# Designing an antibody against a Mesorhizobium DUF982 protein

The target is a DUF982 domain-containing protein from an unclassified Mesorhizobium. Its site is largely helical and mixes charged side chains with nonpolar patches.

Target sequence, possibly one domain of the protein: MATHWFVPPVFVKSETGVRHGCNNARAALEQLKTWTRRGPRWHKAVTLCLSDLEGDPIDPQVVRKAFEAAAKEAKMYLSPE

Starting antibody Fv: VH: QVQLQESGPGLVKPSETLSLTCTVSGFSISSSALHWVRQAPGKGLEWLGVIFSGGTTYYNTPFTSRLTISVDTSKNQFSLKLSSVTAADTAVYYCAREVADYFGHWGQGTLVTVSS VL: EIVLTQSPDFQSVTPKEKVTITCRASQSVDGDLHWYQQKPDQSPKLLIKHAKSLQSGIPSRFSGSGSGTDFTLTINSLEAEDAATYYCQQSFDSTLTFGQGTKLEIK

Predicted starting complex, target first:
């Protein structure tokens, strides 16, 4: 299941505007899969999330940063406020 | 064990297409980000491009018109084609696997010489 | 494109001395800066990941520091086998770049 936590969570929106807090690679990957804007940051984030879920020893803040960048690229990012 | 191995012709004539294959093992090629990097003799490392899972590619700006990276998952291979080569394309070519944002696994490299 | 400029390009060094190699980025790369060692006729080998994290199996005499635009690789007590070329590489941008390299030789 989840093995590493994003601290703090990354907040993103759904296509209907619902706010989601993502605090691990699985939650991040679930959101990434729903996005239609898939640039280089999206591909990097997916790769890191998959690697984390396969049990590679990855710093969760590295995965978090990649996911945050993908969210900004896709215009899905929400400020934590 | 993760392994990457480049193969292909060591000599290519000017204006022809340089074609290399990287054979991989020890990881899933279809869920990996795979890169080509080259190094001209006596020079530094130059990133060429990447292929992501799903087949999407990104190329370094100078190569966008000449470079093609592709994958064959049934053979555990990904490939590089560089068209219209000149002597400036003489280099050692490496394939590399991106792990957690960095290049954790490299092939041994193969020298390709562009000469008449 | 993010340009990485290493300093020095070349250094002839005495064993047991401390060596410092710098990498300056043309814009912030946060902590997404990695260091590789390349010995003659060999593939690059990862030394430091994300500016500061020592790769498994790398001797503790190697360390990395910095963030943003200014980064440093340090070898605290140079060994003869450390004669190599060292490269920094950023992964902050989608177009990856390497520094031009720093060659270390033994006096």
């Amino acid at each position: 299941m989840a093995t590493h936590w994003f601290v703090p969570p990354v907040f993103v929106k759904s296509e209907t505007g619902v706010r989601h807090g993502c605090n691990n690679a699985r939650a991040a990957l679930e959101q990434l899969k729903t996005w239609t804007r898939r640039g280089p940051r999206w591909h990097k984030a997916v790769t890191l999330c998959l690697s984390d879920l396969e049990g590679d020893p990855i710093d969760p803040q590295v995965v978090r940063k990649a996911f945050e960048a993908a969210a900004k690229e896709a215009k899905m990012y929400l400020s934590p406020e | 064990q993760v392994q990457l191995q480049e193969s292909g012709p060591g000599l290519v004539k000017p204006s022809e297409t340089l074609s290399l294959t990287c054979t991989v093992s020890g990881f899933s090629i279809s869920s990996s980000a795979l890169h080509w990097v080259r190094q001209a003799p006596g020079k530094g490392l130059e990133w060429l491009g990447v292929i992501f899972s799903g087949g999407t590619t990104y190329y370094n700006t100078p190569f966008t018109s000449r470079l093609t990276i592709s994958v064959d998952t049934s053979k555990n291979q990904f490939s590089l084609k560089l068209s219209s080569v000149t002597a400036a394309d003489t280099a050692v070519y490496y394939c590399a696997r991106e792990v957690a944002d960095y290049f954790g696994h490299w092939g041994q490299g193969t020298l390709v010489t562009v000469s008449s | 494109e993010i340009v990485l400029t290493q300093s020095p390009d070349f250094q002839s060094v005495t064993p047991k001395e401390k060596v410092t190699i710098t990498c300056r980025a043309s814009q912030s790369v946060d902590g997404d800066l990695h260091w590789y060692q390349q010995k003659p006729d060999q593939s690059p080998k990862l030394l430091i990941k994300h500016a500061k994290s020592l790769q498994s199996g790398i001797p503790s005499r190697f360390s990395g520091s910095g963030s943003g635009t200014d980064f440093t690789l340090t070898i605290n007590s140079l060994e003869a086998e450390d004669a190599a070329t060292y490269y920094c590489q950023q992964s902050f941008d989608s177009t990856l770049t390497f520094g031009q390299g720093t060659k270390l030789e033994i006096k």

Every structure here is computed, and every binding outcome is inferred from those structures rather than measured. Numbering is sequential along each chain. Antibody residues are marked heavy or light, and all others belong to the target.

At the start, heavy Phe52, Thr56 and Tyr58 gather around target His43. Heavy Asp101 forms a salt bridge with target Lys44, while light Asp30 and Asp32 pair with target Lys65. Each candidate is made from, and compared with, the best design so far, called the working design.

## 1. Heavy Y58L

If heavy Y58L were the only difference from the starting design, would binding remain the same?

Prediction: No, it would decrease sharply.

In CDR-H2, heavy Tyr58 rests against target Pro40 and His43. With leucine, the antibody cannot be placed reliably on the target. A branched side chain may be a poor replacement for a broad, flat ring here. Tyrosine stays.

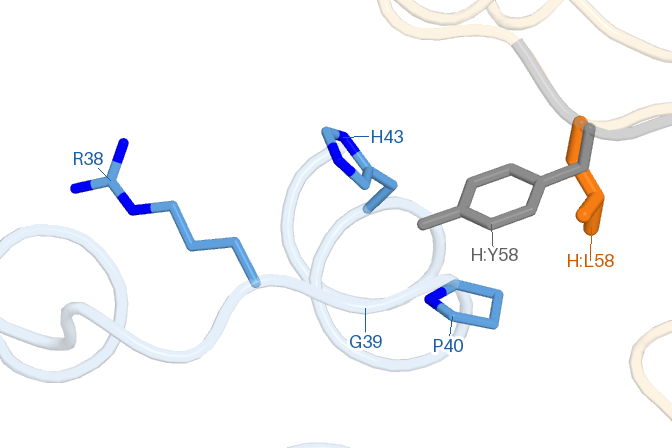
Heavy Y58L, laid onto the earlier pose, appears with the old side chain gray, the new one orange and target Arg38, Gly39, Pro40 and His43 blue. Only one of the repeated predictions is pictured each time, with dashes for its possible hydrogen bonds; only those that persist from model to model count as bonds in the text.

## 2. Heavy A100G

Could you tell me whether heavy A100G improves affinity for the target?

Prediction: Yes, affinity improves.

Heavy Ala100 in CDR-H3 lies against target Ile58, whereas glycine only grazes Leu48, Ile58 and Val62. Losing the methyl group may relieve crowding or let the loop bend more comfortably. The substitution enters the working design.

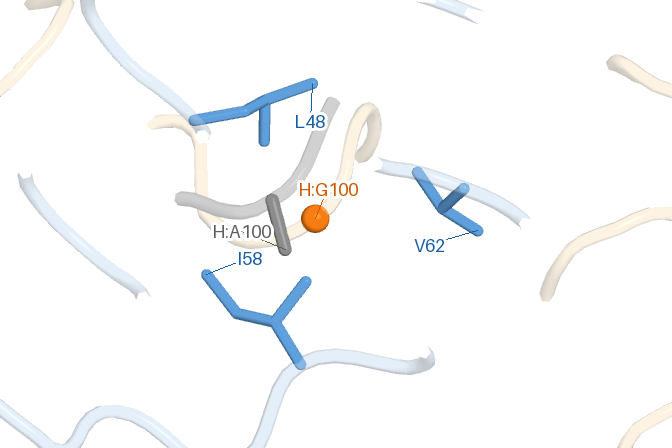
Heavy A100G is shown with target Leu48, Ile58 and Val62.

## 3. Heavy F52Y and V99Y, light H50F and L96Y

Rank the candidate carrying heavy F52Y and V99Y plus light H50F and L96Y against the working design: which binds more strongly?

Prediction: The candidate appears stronger.

Heavy Tyr52 in CDR-H2 keeps phenylalanine's contact with target His43 and adds Lys44. Light Phe50 in CDR-L2 keeps histidine's contact with target Val62 and adds Lys65. The other two positions previously had no steady partner. Now light Tyr96 in CDR-L3 hydrogen-bonds to target Lys44, and heavy Tyr99 in CDR-H3 brushes target Ile58 and Val62.

Elsewhere, heavy Ser53 gains packing and hydrogen bonds with target Thr47, while light Asp30 loses its salt bridge to Lys65. Aromatic rings may suit the lysines' long carbon chains, but no single substitution can be credited. All four carry forward.

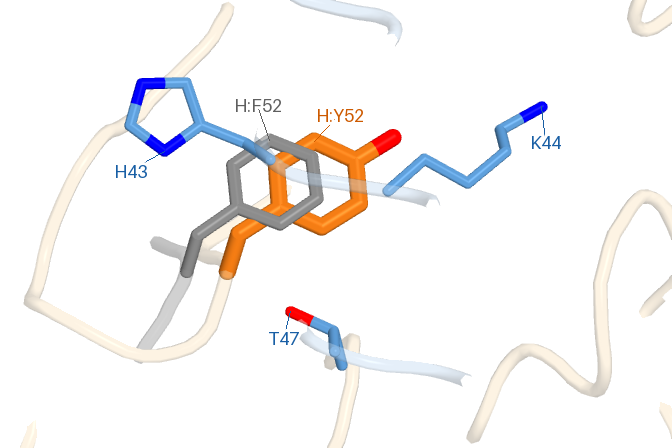
Heavy F52Y is shown with target His43, Lys44 and Thr47.

## 4. Heavy S31R

Would heavy S31R make a stronger or a weaker candidate for binding the target?

Prediction: Weaker, it seems.

Heavy Ser31 in CDR-H1 touches target Leu50 and hydrogen-bonds to Glu54. Arginine keeps the Leu50 contact but exchanges the Glu54 bond for a backbone hydrogen bond with target Ser51. Light Tyr96 also loses its bond to Lys44. Arginine may be too long to use the nearby acid, and serine stays.

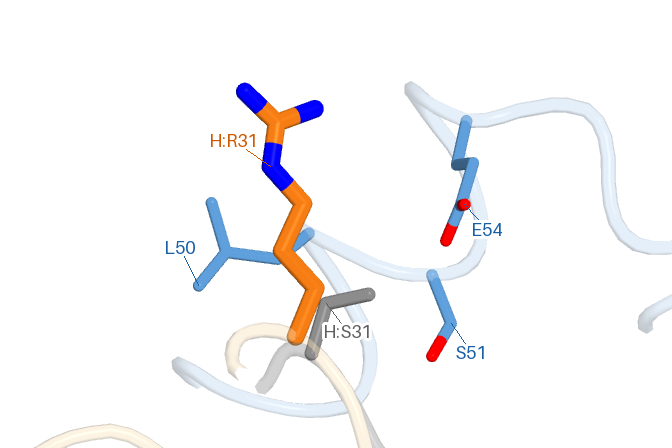
Heavy S31R is shown with target Leu50, Ser51 and Glu54.

## 5. Heavy S53A

Does heavy S53A help or hurt?

Prediction: It helps.

At this CDR-H2 position, alanine preserves the packing and backbone hydrogen bond with target Thr47, giving up only serine's side-chain bond. A partly buried hydroxyl must repay the cost of leaving water, and this one may not do so. Alanine joins the working design.

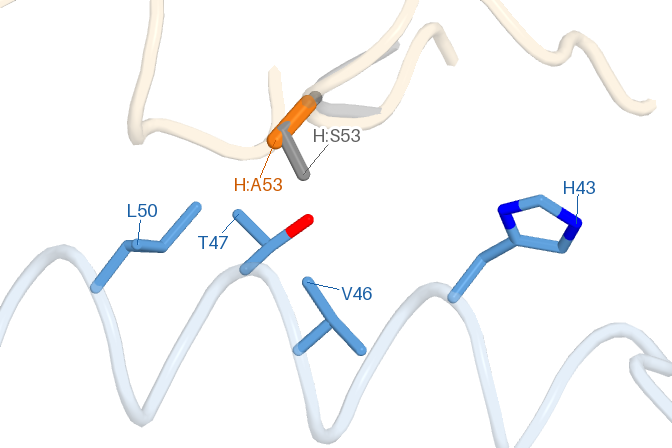
Heavy S53A is shown with target His43, Val46, Thr47 and Leu50.

## 6. Heavy Y52E

Suppose you are deciding whether to order heavy Y52E. Does it bind better or worse than the working design?

Prediction: Far worse; binding drops steeply.

Heavy Tyr52 lies against target His43 and Lys44. The glutamate candidate has no dependable bound arrangement, so its contacts cannot be read. A negative charge near lysine looks attractive, but it probably cannot replace the ring's packing surface. Tyrosine is retained.

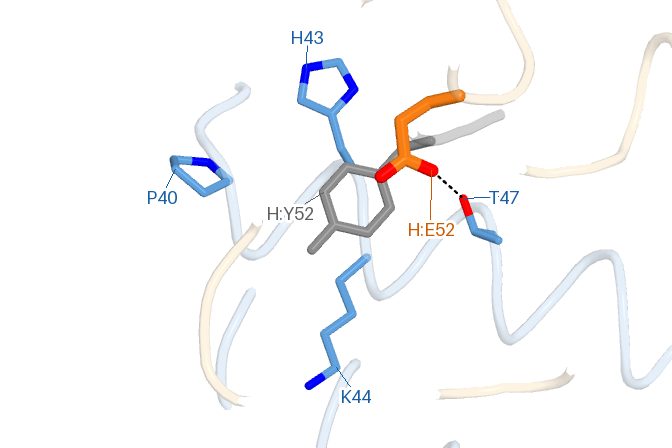
Heavy Y52E is shown with target Pro40, His43, Lys44 and Thr47.

## 7. Heavy D101K

If heavy D101K were the only change to the working design, would binding remain the same?

Prediction: No, it would decrease greatly.

Heavy Asp101 in CDR-H3 forms salt bridges with target Lys44 and Lys65. Lysine finds no steady partner, plausibly because like charges repel. Light Ser91, Asp93 and Tyr96 gain contacts with target Lys44, but heavy Ala53 loses Thr47 and heavy Tyr58 loses His43. Aspartate stays.

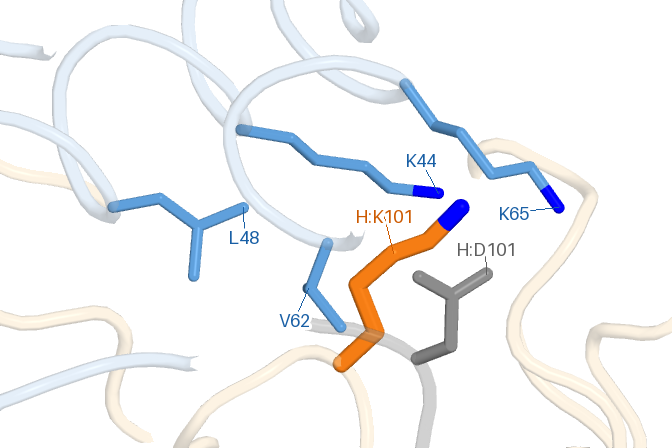
Heavy D101K is shown with target Lys44, Leu48, Val62 and Lys65.

## 8. Light D32H

Can you say whether light D32H improves affinity?

Prediction: No, affinity drops.

Light Asp32 in CDR-L1 pairs with target Lys65, while histidine, usually neutral, makes no lasting contact. Heavy Asp101 also loses its bridge to Lys65 and light Phe50 leaves Val62, although heavy Tyr99 gains packing against Ile58. The acid may help hold Lys65 in place for other partners, and it is kept.

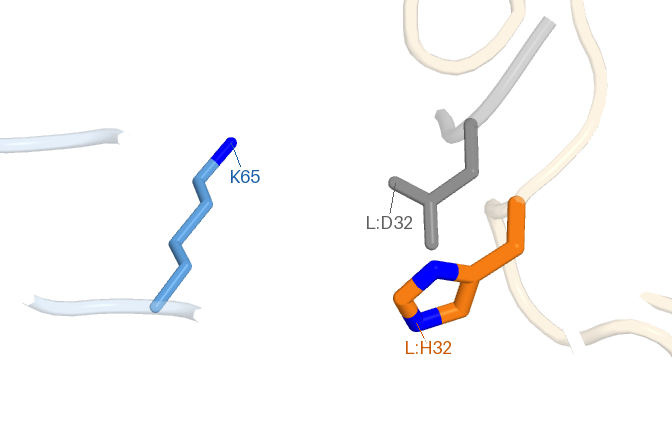
Light D32H is shown with target Lys65.

## 9. Heavy Y52L

Rank heavy Y52L against the working design: which binds more strongly?

Prediction: The working design, by a wide margin.

Leucine still touches target His43 but lacks tyrosine's contact with Lys44. Heavy Tyr58 loses His43, and heavy Gly100 loses its backbone hydrogen bond to Lys44. New hydrogen bonds from heavy Thr56 to target His43 and heavy Tyr99 to target Asp56 do not appear to compensate. Together with the glutamate result, this suggests that the ring's shape matters. Tyrosine stays.

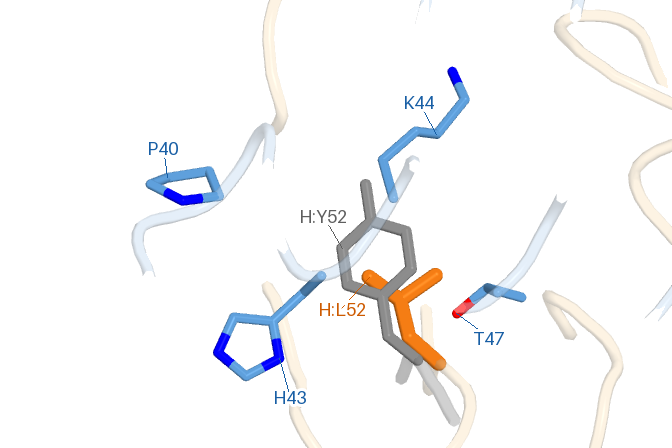
Heavy Y52L is shown with target Pro40, His43, Lys44 and Thr47.

## 10. Light S94R

Would light S94R make a stronger or a weaker binder?

Prediction: Weaker, it seems.

Serine and arginine both touch target Pro40 from CDR-L3, and the contact lost is elsewhere, between heavy Arg97 and target Ser51. Positive charge near target Arg41 may be unwelcome, but the local contacts do not settle the cause. Serine remains.

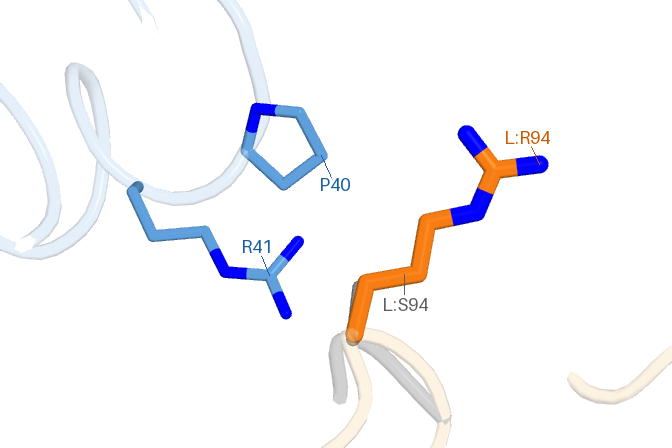
Light S94R is shown with target Pro40 and Arg41.

## 11. Heavy R97P

Does heavy R97P help or hurt?

Prediction: It hurts badly.

At the base of CDR-H3, heavy Arg97 hydrogen-bonds to target Ser51 and forms a salt bridge with Asp56. Proline does neither, and its constrained backbone may reshape the loop. Heavy Ala53 and Tyr58 lose target Thr47 and His43 respectively, while light Asp30 and Ser91 pick up target Lys65 and Lys44. Arginine is kept.

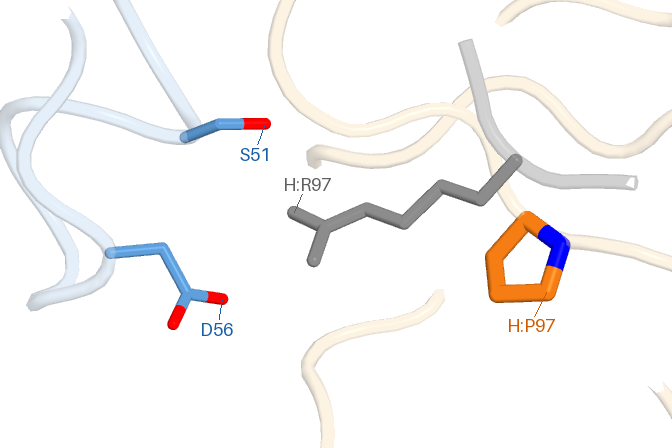
Heavy R97P is shown with target Ser51 and Asp56.

## 12. Heavy Y58M

You are considering an order for heavy Y58M. Does it bind better or worse than the working design?

Prediction: Worse; binding drops.

Methionine keeps tyrosine's contact with target Pro40 but loses His43. Neither it nor leucine matches tyrosine, which suggests that spanning both target residues takes a broad ring. The working design is unchanged.

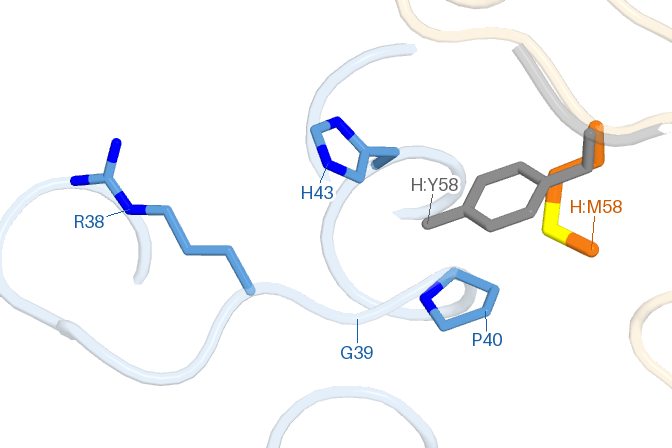
Heavy Y58M is shown with target Arg38, Gly39, Pro40 and His43.

## 13. Heavy S28G

If heavy S28G were the only difference, would binding remain the same?

Prediction: Yes, it would remain about the same.

Heavy Ser28 in CDR-H1 hydrogen-bonds to target Glu54, which glycine scarcely reaches. The bond may be worth little because water can replace it. With no clear gain, serine stays.

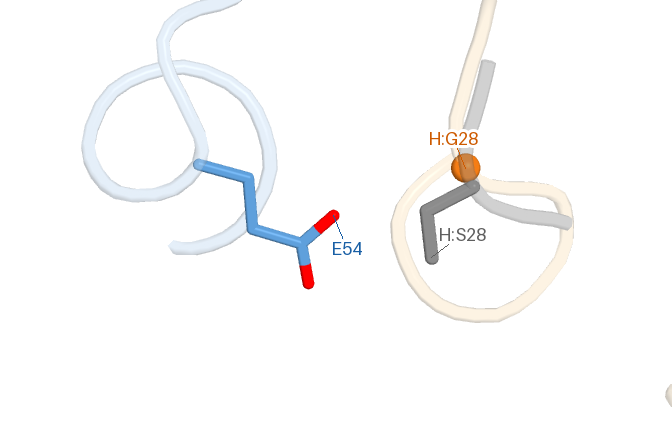
Heavy S28G is shown with target Glu54.

## 14. Heavy T57A

Could you tell me whether heavy T57A improves affinity?

Prediction: Yes, affinity improves.

Neither side chain at this CDR-H2 position steadily touches the target. Elsewhere, light Ser94 gains a hydrogen bond to target Arg41, light Phe92 loses its backbone bond to that residue, and heavy Arg97 loses its bond to target Ser51. These exchanges do not clearly explain the result, though a shift in the loop is possible. Alanine carries forward.

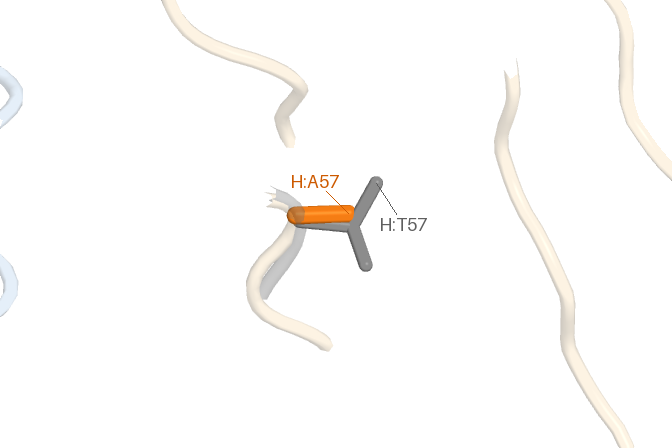
Heavy T57A is shown with no target residue near enough to draw.

## 15. Heavy G100Y

Rank heavy G100Y against the working design: which binds more strongly?

Prediction: The working design binds more strongly.

Tyrosine replaces glycine's backbone hydrogen bond to target Lys44 with packing against Lys44, Leu48, Val62, Lys65 and Ala66. Heavy Tyr99 also gains contacts with target Ile58, Asp59 and Val62. However, heavy Asp101 loses its bridge to Lys65, and light Phe50 loses Val62. The added bulk seems to displace more valuable interactions, consistent with glycine's advantage over alanine. Glycine stays.

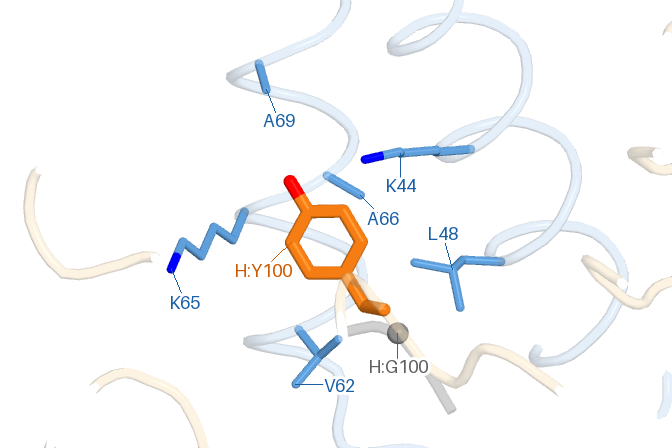
Heavy G100Y is shown with target Lys44, Leu48, Val62, Lys65, Ala66 and Ala69.

## 16. Heavy E98D

Would heavy E98D make a stronger or a weaker candidate?

Prediction: Neither; it seems equivalent.

Heavy Glu98 in CDR-H3 forms a salt bridge with target Lys44, while the shorter aspartate has no steady contact. The bridge may be dispensable because the negative charge remains and heavy Asp101 already pairs with that lysine. Glutamate is retained.

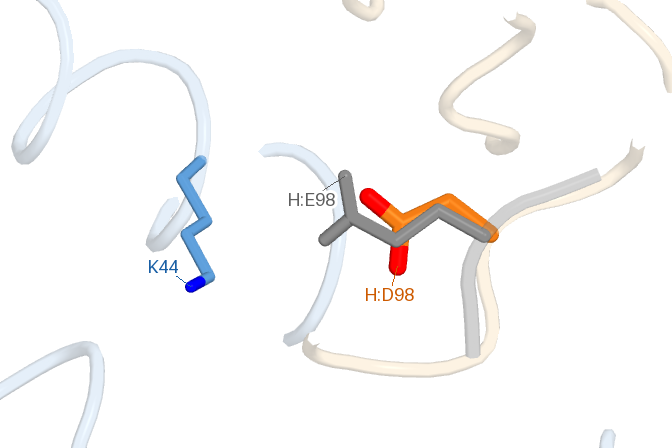
Heavy E98D is shown with target Lys44.

## 17. Light D93W

Does light D93W help or hurt?

Prediction: Neither, to any clear degree.

Light Asp93 in CDR-L3 only skims target Arg41. Tryptophan makes a backbone hydrogen bond there and lies against Arg41, Ala69 and Lys72, while light Tyr96 gains a bond to target Lys44. Light Ser94, however, loses both Pro40 and Arg41. The gains and losses may cancel, and the substitution is not kept.

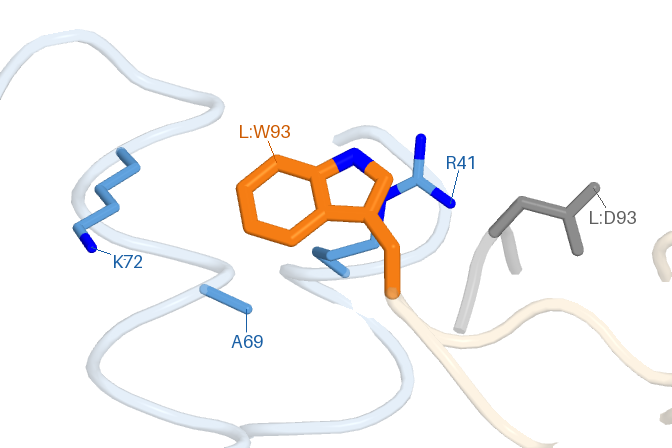
Light D93W is shown with target Arg41, Ala69 and Lys72.

## The final design

Candidate 14 is the best overall, with a confidently modelled interface and far better predicted binding than the start. It carries heavy F52Y, S53A, T57A, V99Y and A100G, with light H50F and L96Y.

Final sequence: VH: QVQLQESGPGLVKPSETLSLTCTVSGFSISSSALHWVRQAPGKGLEWLGVIYAGGTAYYNTPFTSRLTISVDTSKNQFSLKLSSVTAADTAVYYCAREYGDYFGHWGQGTLVTVSS VL: EIVLTQSPDFQSVTPKEKVTITCRASQSVDGDLHWYQQKPDQSPKLLIKFAKSLQSGIPSRFSGSGSGTDFTLTINSLEAEDAATYYCQQSFDSTYTFGQGTKLEIK

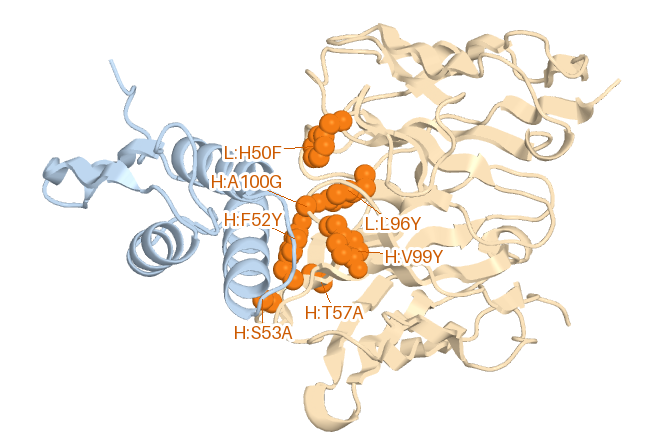
The final complex shows the target in pale blue and the antibody in pale orange, with side chains that differ from the start as orange spheres.

## What this target wants from a binder

The predictions favor aromatic rings at heavy 52 and 58, covering target Pro40, His43 and Lys44. They also favor matched charges: acids at heavy 101 and light 32 facing the target's Lys44 and Lys65 patch, and arginine at heavy 97 facing target Asp56.

Around these contacts, small side chains fare best in the models. These are glycine at heavy 100, alanine at heavy 53 against target Thr47, and serine at heavy 31 and light 94. Alanine is also favored at heavy 57, without direct contact. The aromatics at heavy 99, light 50 and light 96 are supported only as part of a group.

The predictions argue against removing the rings at heavy 52 or 58, replacing the acids that face target Lys65, or placing arginine at heavy 31 or light 94, proline at heavy 97 or bulk at heavy 100. They tolerate the substitutions tried at heavy 28, heavy 98 and light 93. Extra contacts alone do not ensure better predicted binding, so weigh each new one against what it displaces.